User: The target is a MADF domain-containing protein from Formicidae: MFYKEDEDGNLLDDISESKELDKEIISIVRANRFLYNKNEKLYSNTQMKRLAWTTIGENLSKKKTGVEVEHRFAQLRQRFVKERKKVIQSQGRSGAGASHQIYTPQWDLYNDLMFLADTIKHRK

The starting nanobody, numbered sequentially along its chain, is: EVQLVESGGGLVQAGESLRLSCAASGSTSGIYSMGWYRQPPGKQREGVAAIIFQVFKKYAESVKGRFAISKANAKNTVYLQMNSLRPEDTAVYYCKVEDEDGDYWGQGTQVTVSS

Modelled complex:
Amino acid sequence: MFYKEDEDGNLLDDISESKELDKEIISIVRANRFLYNKNEKLYSNTQMKRLAWTTIGENLSKKKTGVEVEHRFAQLRQRFVKERKKVIQSQGRSGAGASHQIYTPQWDLYNDLMFLADTIKHRK
Amino acid sequence: EVQLVESGGGLVQAGESLRLSCAASGSTSGIYSMGWYRQPPGKQREGVAAIIFQVFKKYAESVKGRFAISKANAKNTVYLQMNSLRPEDTAVYYCKVEDEDGDYWGQGTQVTVSS
């Protein structure tokens, strides 16, 4: 159990800290296209990618290994792909039932990850 | 390959400011770090500031708080804003670019700070 309380007895939220750390990771990856866009020259450079992930981990507000950061981003990307698929599939149902036409993701980080949208191929 | 063009050096009084620039051209898509080194008279070249992977800024302790590095990504140009200059900042300042194929150095620009 990894729950902490502040001086007023409120739970310190590891989920909120994790979300903020995820936002740091996302922001840095967005600035470095070669970590996600296969059209970039450095995309195929395994050593440079490893250096970048390690450098990111060392400079996060809570330090992580490069392997941990890369793995976390892969998880975030996988979740984004699933959410994006739901959005795309719902857009073809305009005019169906009155109450549910367009899927709206409830995930706080969805919009932060929209820079990935063009790199992901979807099918119905 | 990468070509570097530096500018902005000169002679100034202590307490004044200078801004150096370094523009990279050629095969720039493999660049992951841009920054500045300096060589004071009679001393070894030392790191001053760098931007690594677009976002990580590093500074030598002696310049922290006085110098600021920035980058204009559209122009592949890095800048060093040097404020509150001191005589010990007198040096030849070199732009350094780190690329996947190796390091590139500018020609150097003289900065002289008189007391």

Structures and binding effects here are model predictions, so experiments might show something different.

What happens with isoleucine in place of the binder's Phe56?

Advisor: Phe56 rests against target Ile28, Thr55, Ile56 and Asn59. With isoleucine the modelled interface improves, and this variant becomes the working design. All four contacts persist, while binder Phe53 gains packing against target Asn32, binder Val55 reaches target Ala31, and binder Ser29 eases off target Lys41. The smaller hydrophobic side chain may let its CDR2 loop settle more snugly.

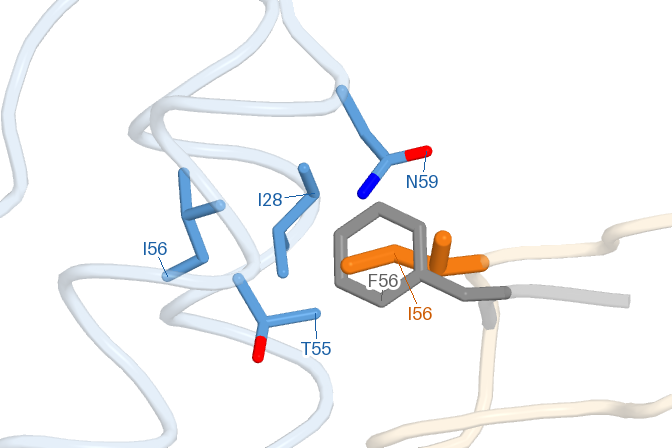
Isoleucine (orange) in place of Phe56 (gray), with target Ile28, Thr55, Ile56 and Asn59 in blue. Dashes in these pictures mark polar contacts in a single prediction; the discussion ignores those that don't recur across predictions.

User: What about tryptophan in place of Phe53?

Advisor: Phe53 sits among target Asn32, Phe34, Met48, Leu51, Ala52 and Thr55, with a backbone hydrogen bond to Asn32. The variant underperforms in silico. Tryptophan keeps those contacts and adds a hydrogen bond to Thr55, and binder Glu100 reaches Met48, so the contacts do not explain the setback. Perhaps the larger ring fits less comfortably.

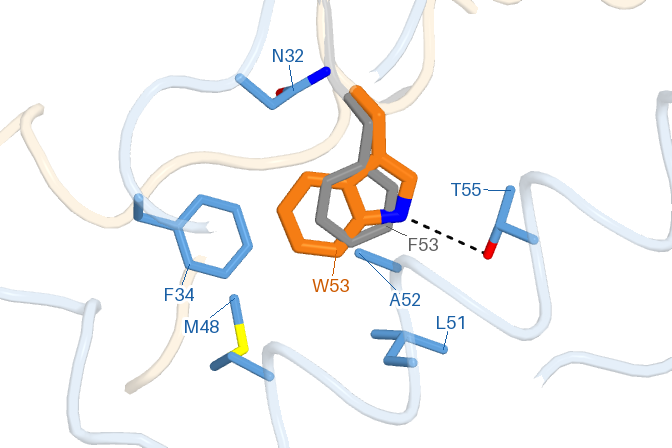
Tryptophan in place of Phe53, among target Asn32, Phe34, Met48, Leu51, Ala52 and Thr55.

User: And histidine in place of Phe53, with leucine in place of Val55?

Advisor: Phe53 occupies that largely hydrophobic patch, and Val55 touches target Ile28 and Ala31. The modelled interface deteriorates sharply, with no reliable placement of the nanobody. A polar ring may suit the patch poorly, though leucine could share the blame.

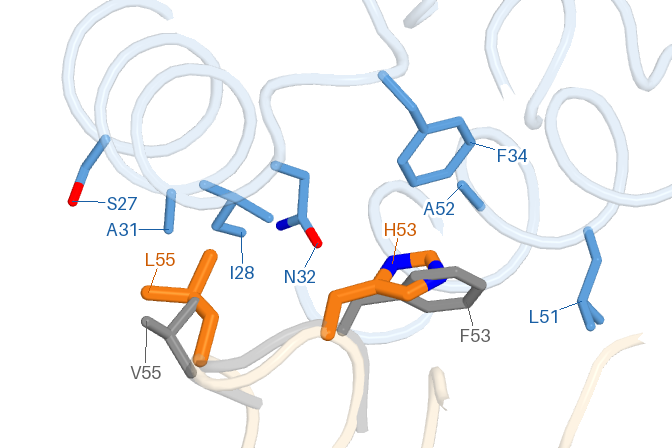
Histidine in place of Phe53 and leucine in place of Val55, overlaid on the working design's pose near target Ile28, Ala31, Phe34 and Leu51.

User: How does leucine in place of Phe53 fare?

Advisor: The phenyl ring's target partners include Phe34, Met48 and Leu51. This substitution is expected to hurt. Leucine keeps the backbone hydrogen bond but trades those partners for target Ile28 and Ile56, and the binder's own Ile56 loses target Thr55. Hydrophobicity alone seems insufficient without the ring's shape and reach.

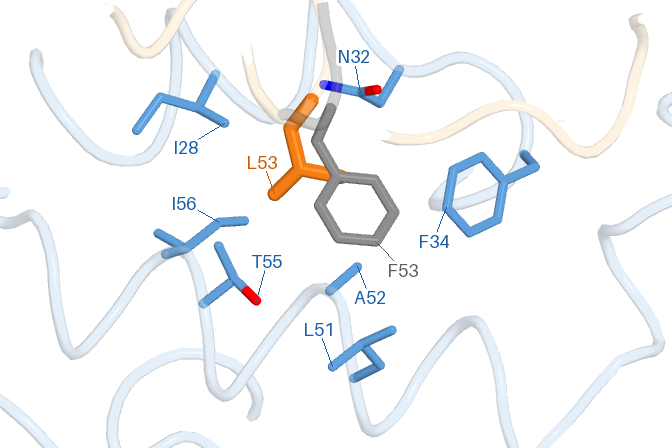
Leucine in place of Phe53, with target Ile28, Asn32, Phe34, Leu51 and Ile56.

User: What does valine in place of Tyr32 do?

Advisor: Tyr32, in the binder's CDR1, leans on Met48 and Leu51 in a target helix. The modelled interface deteriorates. Valine retains only Met48, probably because it is too short to span both. Binder Phe53 also loses its packing against target Asn32, and binder Glu100 its hydrogen bond to target Asn45.

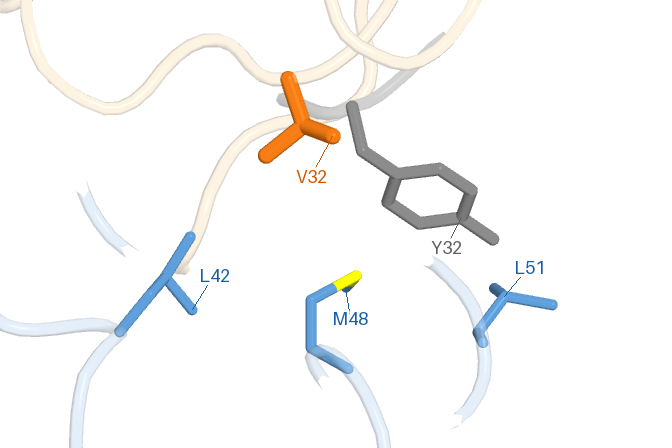
Valine in place of Tyr32, beside target Leu42, Met48 and Leu51.

User: Suppose there is histidine in place of Tyr32 and tyrosine in place of Phe53?

Advisor: Both original rings contact target Met48 and Leu51. This variant underperforms badly in silico, and no dependable binding pose emerges. Added polarity may be costly on this greasy surface even when both residues stay aromatic, but the two effects cannot be separated.

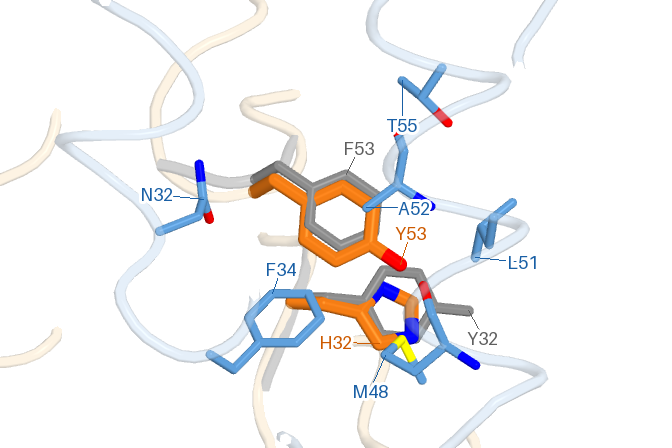
Histidine in place of Tyr32 and tyrosine in place of Phe53, overlaid on the working design's pose near target Phe34, Met48 and Leu51.

User: What about leucine in place of Ser29, plus phenylalanine in place of Tyr32?

Advisor: Ser29, in CDR1, only grazes target Lys41 and Leu42, while Tyr32 covers target Met48 and Leu51. The pair is expected to hurt greatly. Leucine merely brushes Lys41, phenylalanine makes no lasting contact, and binder Glu100 loses its salt bridge to Lys41 and hydrogen bond to target Asn45. The tyrosine hydroxyl might help position the ring, although this variant does not isolate it.

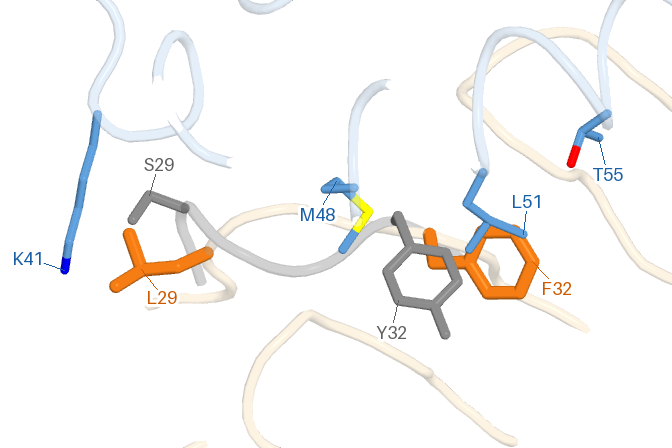
Leucine in place of Ser29 and phenylalanine in place of Tyr32, with target Lys41, Met48 and Leu51.

User: And alanine in place of Gly30?

Advisor: Gly30, also in CDR1, lightly touches target Leu42. The modelled interface is about as good as before, and the working design keeps glycine. Alanine skims target Leu42 and Met48, while binder Glu100 loses its salt bridge. A methyl group at the rim probably buries too little surface to matter.

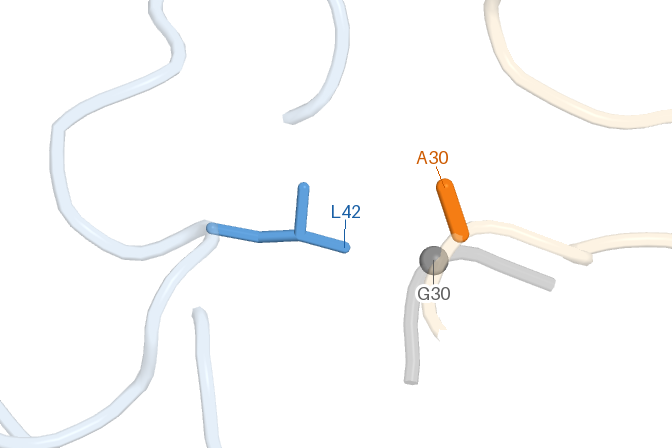
Alanine in place of Gly30, next to target Leu42.

User: What follows from tyrosine in place of Val55?

Advisor: Val55 lies against Ile28 and Ala31 on a target helix. The modelled interface deteriorates markedly. Tyrosine keeps both partners and adds target Ser27, so lost contacts are not the explanation. Its bulk may disturb how CDR2 sits.

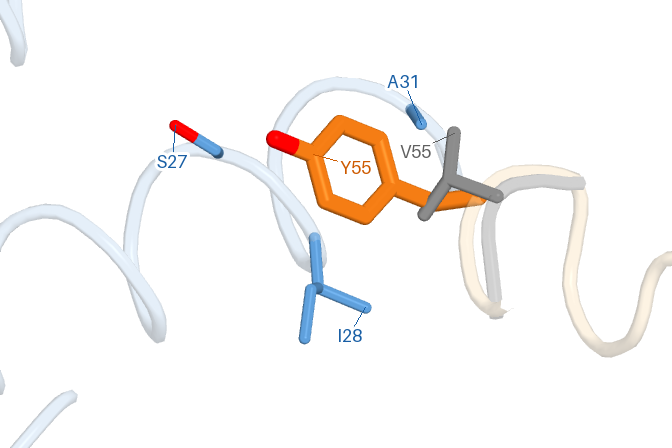
Tyrosine in place of Val55, beside target Ser27, Ile28 and Ala31.

User: How about aspartate in place of Ser29, with leucine in place of Glu100?

Advisor: Ser29 hardly reaches target Lys41 and Leu42. Glu100, in CDR3, forms a salt bridge with Lys41, touches Leu42 and hydrogen-bonds to Asn45 in the same target loop. The variant outperforms in silico, and both substitutions join Ile56 in the working design. Asp29 takes over the salt bridge, while Leu100 settles against target Gln47 and Met48. The pair plausibly preserves charge pairing while adding hydrophobic packing, though neither can be credited alone.

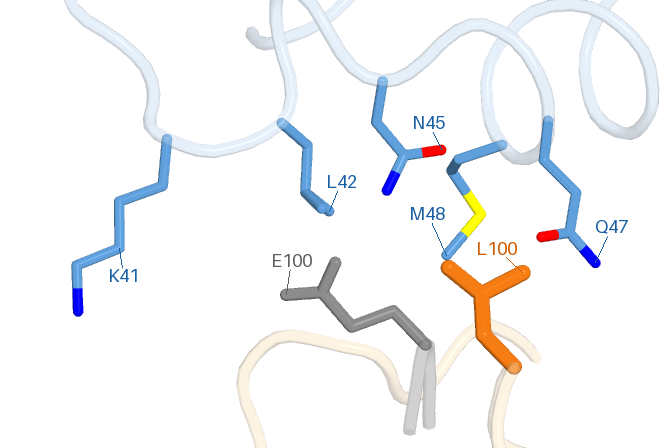
Leucine in place of Glu100, with target Lys41, Leu42, Asn45, Gln47 and Met48.

User: What happens with alanine in place of Phe53 and serine in place of Leu100?

Advisor: Phe53 fills the patch around target Phe34 and Leu51, and Leu100 meets target Gln47 and Met48. Together the substitutions are expected to hurt severely. The nanobody can no longer be placed with confidence, presumably because so much nonpolar surface is gone.

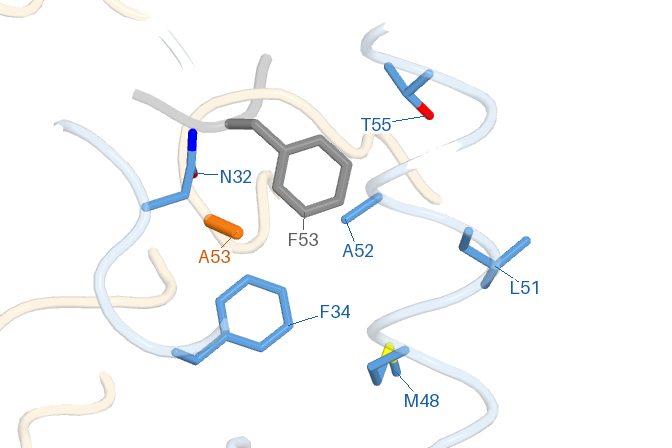
Alanine in place of Phe53, among target Asn32, Phe34, Met48, Leu51, Ala52 and Thr55.

User: And phenylalanine in place of Leu100?

Advisor: Leu100 contacts target Gln47 and Met48. The variant underperforms the working design in silico. Phenylalanine holds only Met48, suggesting that a rigid, flat ring follows this part of the helix less well than a branched chain.

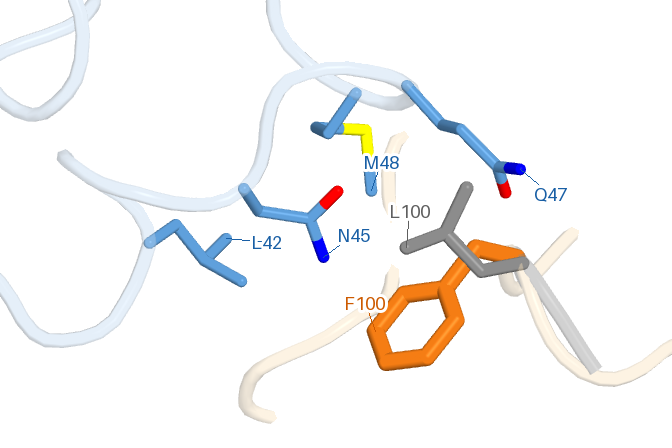
Phenylalanine in place of Leu100, near target Leu42, Asn45, Gln47 and Met48.

User: What about leucine in place of Tyr32, with arginine in place of Lys58?

Advisor: Tyr32 rests on target Met48 and Leu51, and Lys58, in CDR2, just brushes target Asn59. The modelled interface deteriorates substantially. Yet leucine keeps both partners and arginine adds a hydrogen bond to Asn59, so the contacts leave this result unexplained.

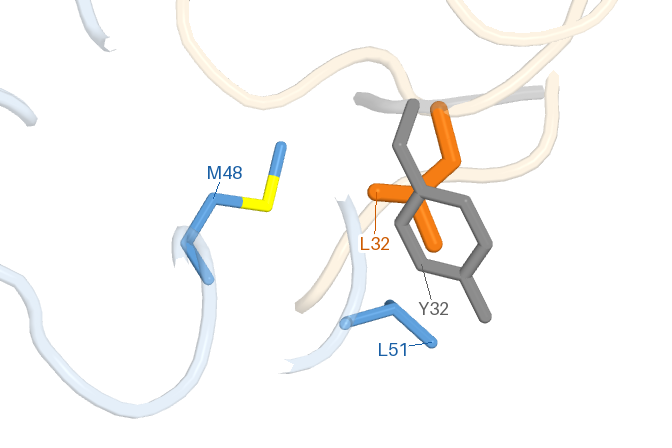
Leucine in place of Tyr32, beside target Met48 and Leu51.

User: How do methionine in place of Tyr32 and tyrosine in place of Leu100 fare?

Advisor: The old residues share target Met48, with Tyr32 also on target Leu51 and Leu100 on target Gln47. In silico, this variant underperforms by a wide margin. Methionine retains Tyr32's partners, but Tyr100 leaves the helix for target Leu42. Poorer packing around Met48 is a possible cause, and either substitution could contribute.

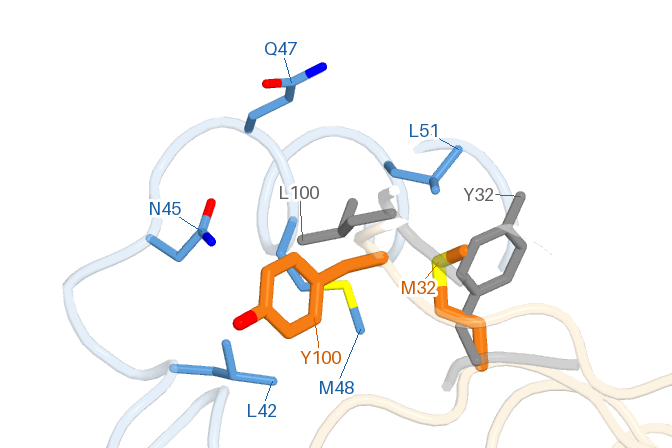
Methionine in place of Tyr32 and tyrosine in place of Leu100, with target Leu42, Gln47, Met48 and Leu51.

User: Suppose there is glutamate in place of Asp29 and glutamine in place of Tyr32?

Advisor: Asp29 pairs with target Lys41, while Tyr32 lies over target Met48 and Leu51. The combination is expected to hurt considerably. Despite its matching charge, glutamate loses the salt bridge and only grazes target Lys41 and Leu42. Glutamine keeps the tyrosine's partners, but binder Leu100 loses target Gln47. Both the acid's length and the missing ring may matter.

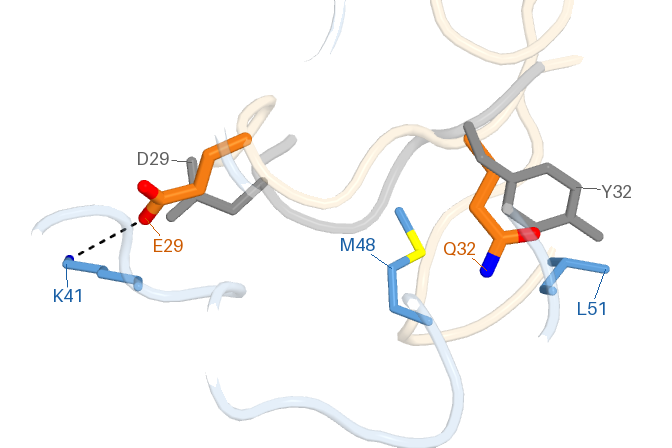
Glutamate in place of Asp29 and glutamine in place of Tyr32, with target Lys41, Met48 and Leu51.

User: What does serine in place of Phe53 do?

Advisor: Phe53 spans the target surface from Asn32 and Phe34 to the helix bearing Met48 and Thr55. The modelled interface deteriorates drastically, leaving no trustworthy pose. That a single substitution does this suggests the phenyl ring is an anchor, which a small polar group cannot replace.

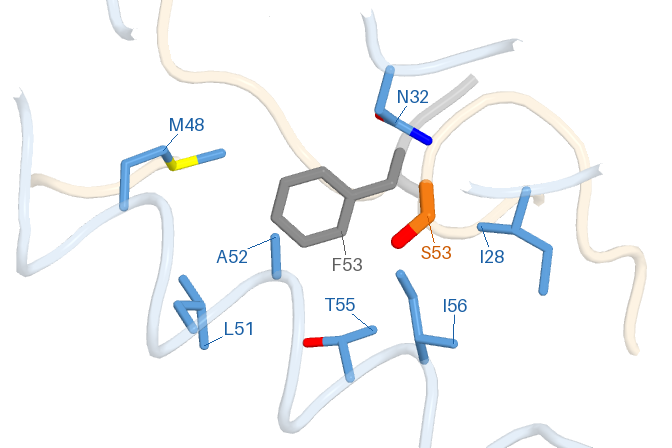
Serine in place of Phe53, among target Ile28, Asn32, Met48, Leu51, Ala52 and Thr55.

User: And leucine in place of Tyr32 on its own?

Advisor: Tyr32 bridges target Met48 and Leu51. The variant underperforms heavily in silico. Here leucine touches only Met48, and binder Leu100 shifts from target Gln47 to Leu42. This substitution could therefore account for the earlier result alongside Arg58. Tyrosine may both cover the helix and help orient CDR3.

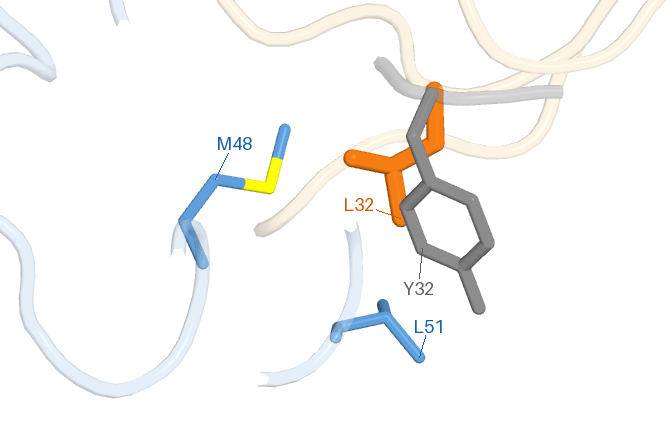
Leucine in place of Tyr32, with target Met48 and Leu51.

User: What about valine in place of Gln54, with phenylalanine in place of the binder's Ile56?

Advisor: In the working design's CDR2, Gln54 touches target Ala31, and Ile56 now contacts target Ile28 and Asn59. The modelled interface deteriorates. Valine only skims target Ala31 and Asn32. Phenylalanine adds target Thr55 and Ile56, but binder Phe53 loses its packing against Asn32, and binder Val55 loses Ala31. This reverses gains seen with isoleucine, hinting that the ring unsettles its neighbours, though valine may contribute too.

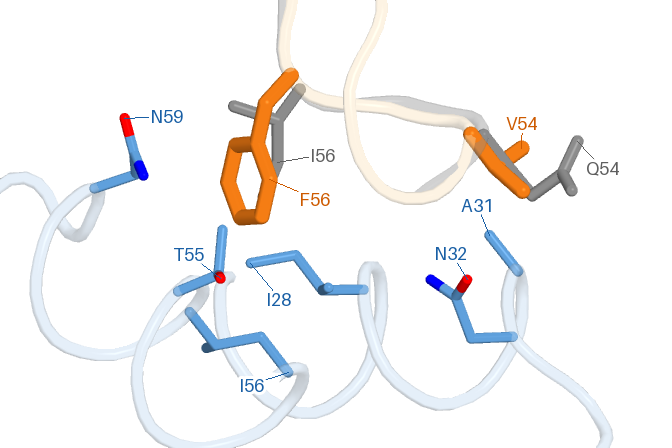
Valine in place of Gln54 and phenylalanine in place of binder Ile56, with target Ile28, Ala31, Asn32, Thr55, Ile56 and Asn59.

User: Which design comes out best overall?

Advisor: The working design, with aspartate in place of Ser29, isoleucine in place of Phe56 and leucine in place of Glu100, far outperforms the starting nanobody in silico, and its interface is confidently predicted. Its sequence is: EVQLVESGGGLVQAGESLRLSCAASGSTDGIYSMGWYRQPPGKQREGVAAIIFQVIKKYAESVKGRFAISKANAKNTVYLQMNSLRPEDTAVYYCKVEDLDGDYWGQGTQVTVSS

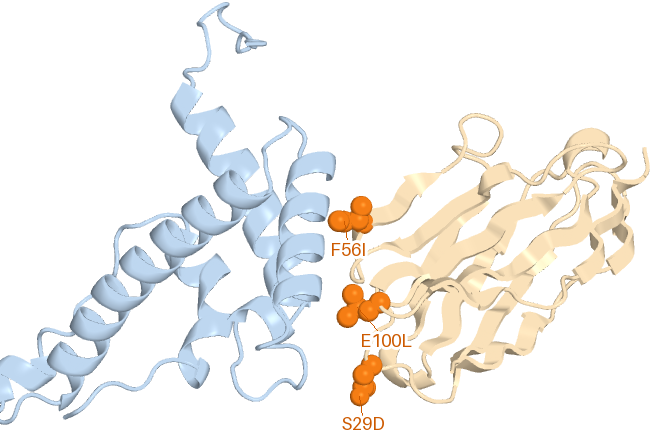
The whole final complex, with the target pale blue, the binder pale orange and side chains that differ from the start as orange spheres.

User: What does this target want from a binder?

Advisor: The predictions favor a closely fitted hydrophobic centre with a charge pair at its edge. Binder Phe53 carries the centre, covering target Phe34, Met48, Leu51, Ala52 and Thr55 and making a backbone hydrogen bond to Asn32. Binder Tyr32 joins it on Met48 and Leu51. Every variant that replaces either ring underperforms in silico, even with another aromatic residue.

Around them, the predictions favor branched aliphatic side chains on the binder: Val55 against target Ile28 and Ala31, Ile56 against target Ile28 and Asn59, and Leu100 against target Gln47 and Met48. Alongside Leu100, they favor a short acid, Asp29, to pair with target Lys41.

The substitutions to avoid, on these predictions, are smaller, larger or more polar residues at binder position 53, removal of the tyrosine at 32, and bulky rings at 55, 56 or 100. Extra contacts alone do not ensure stronger predicted binding, and shape appears to matter more.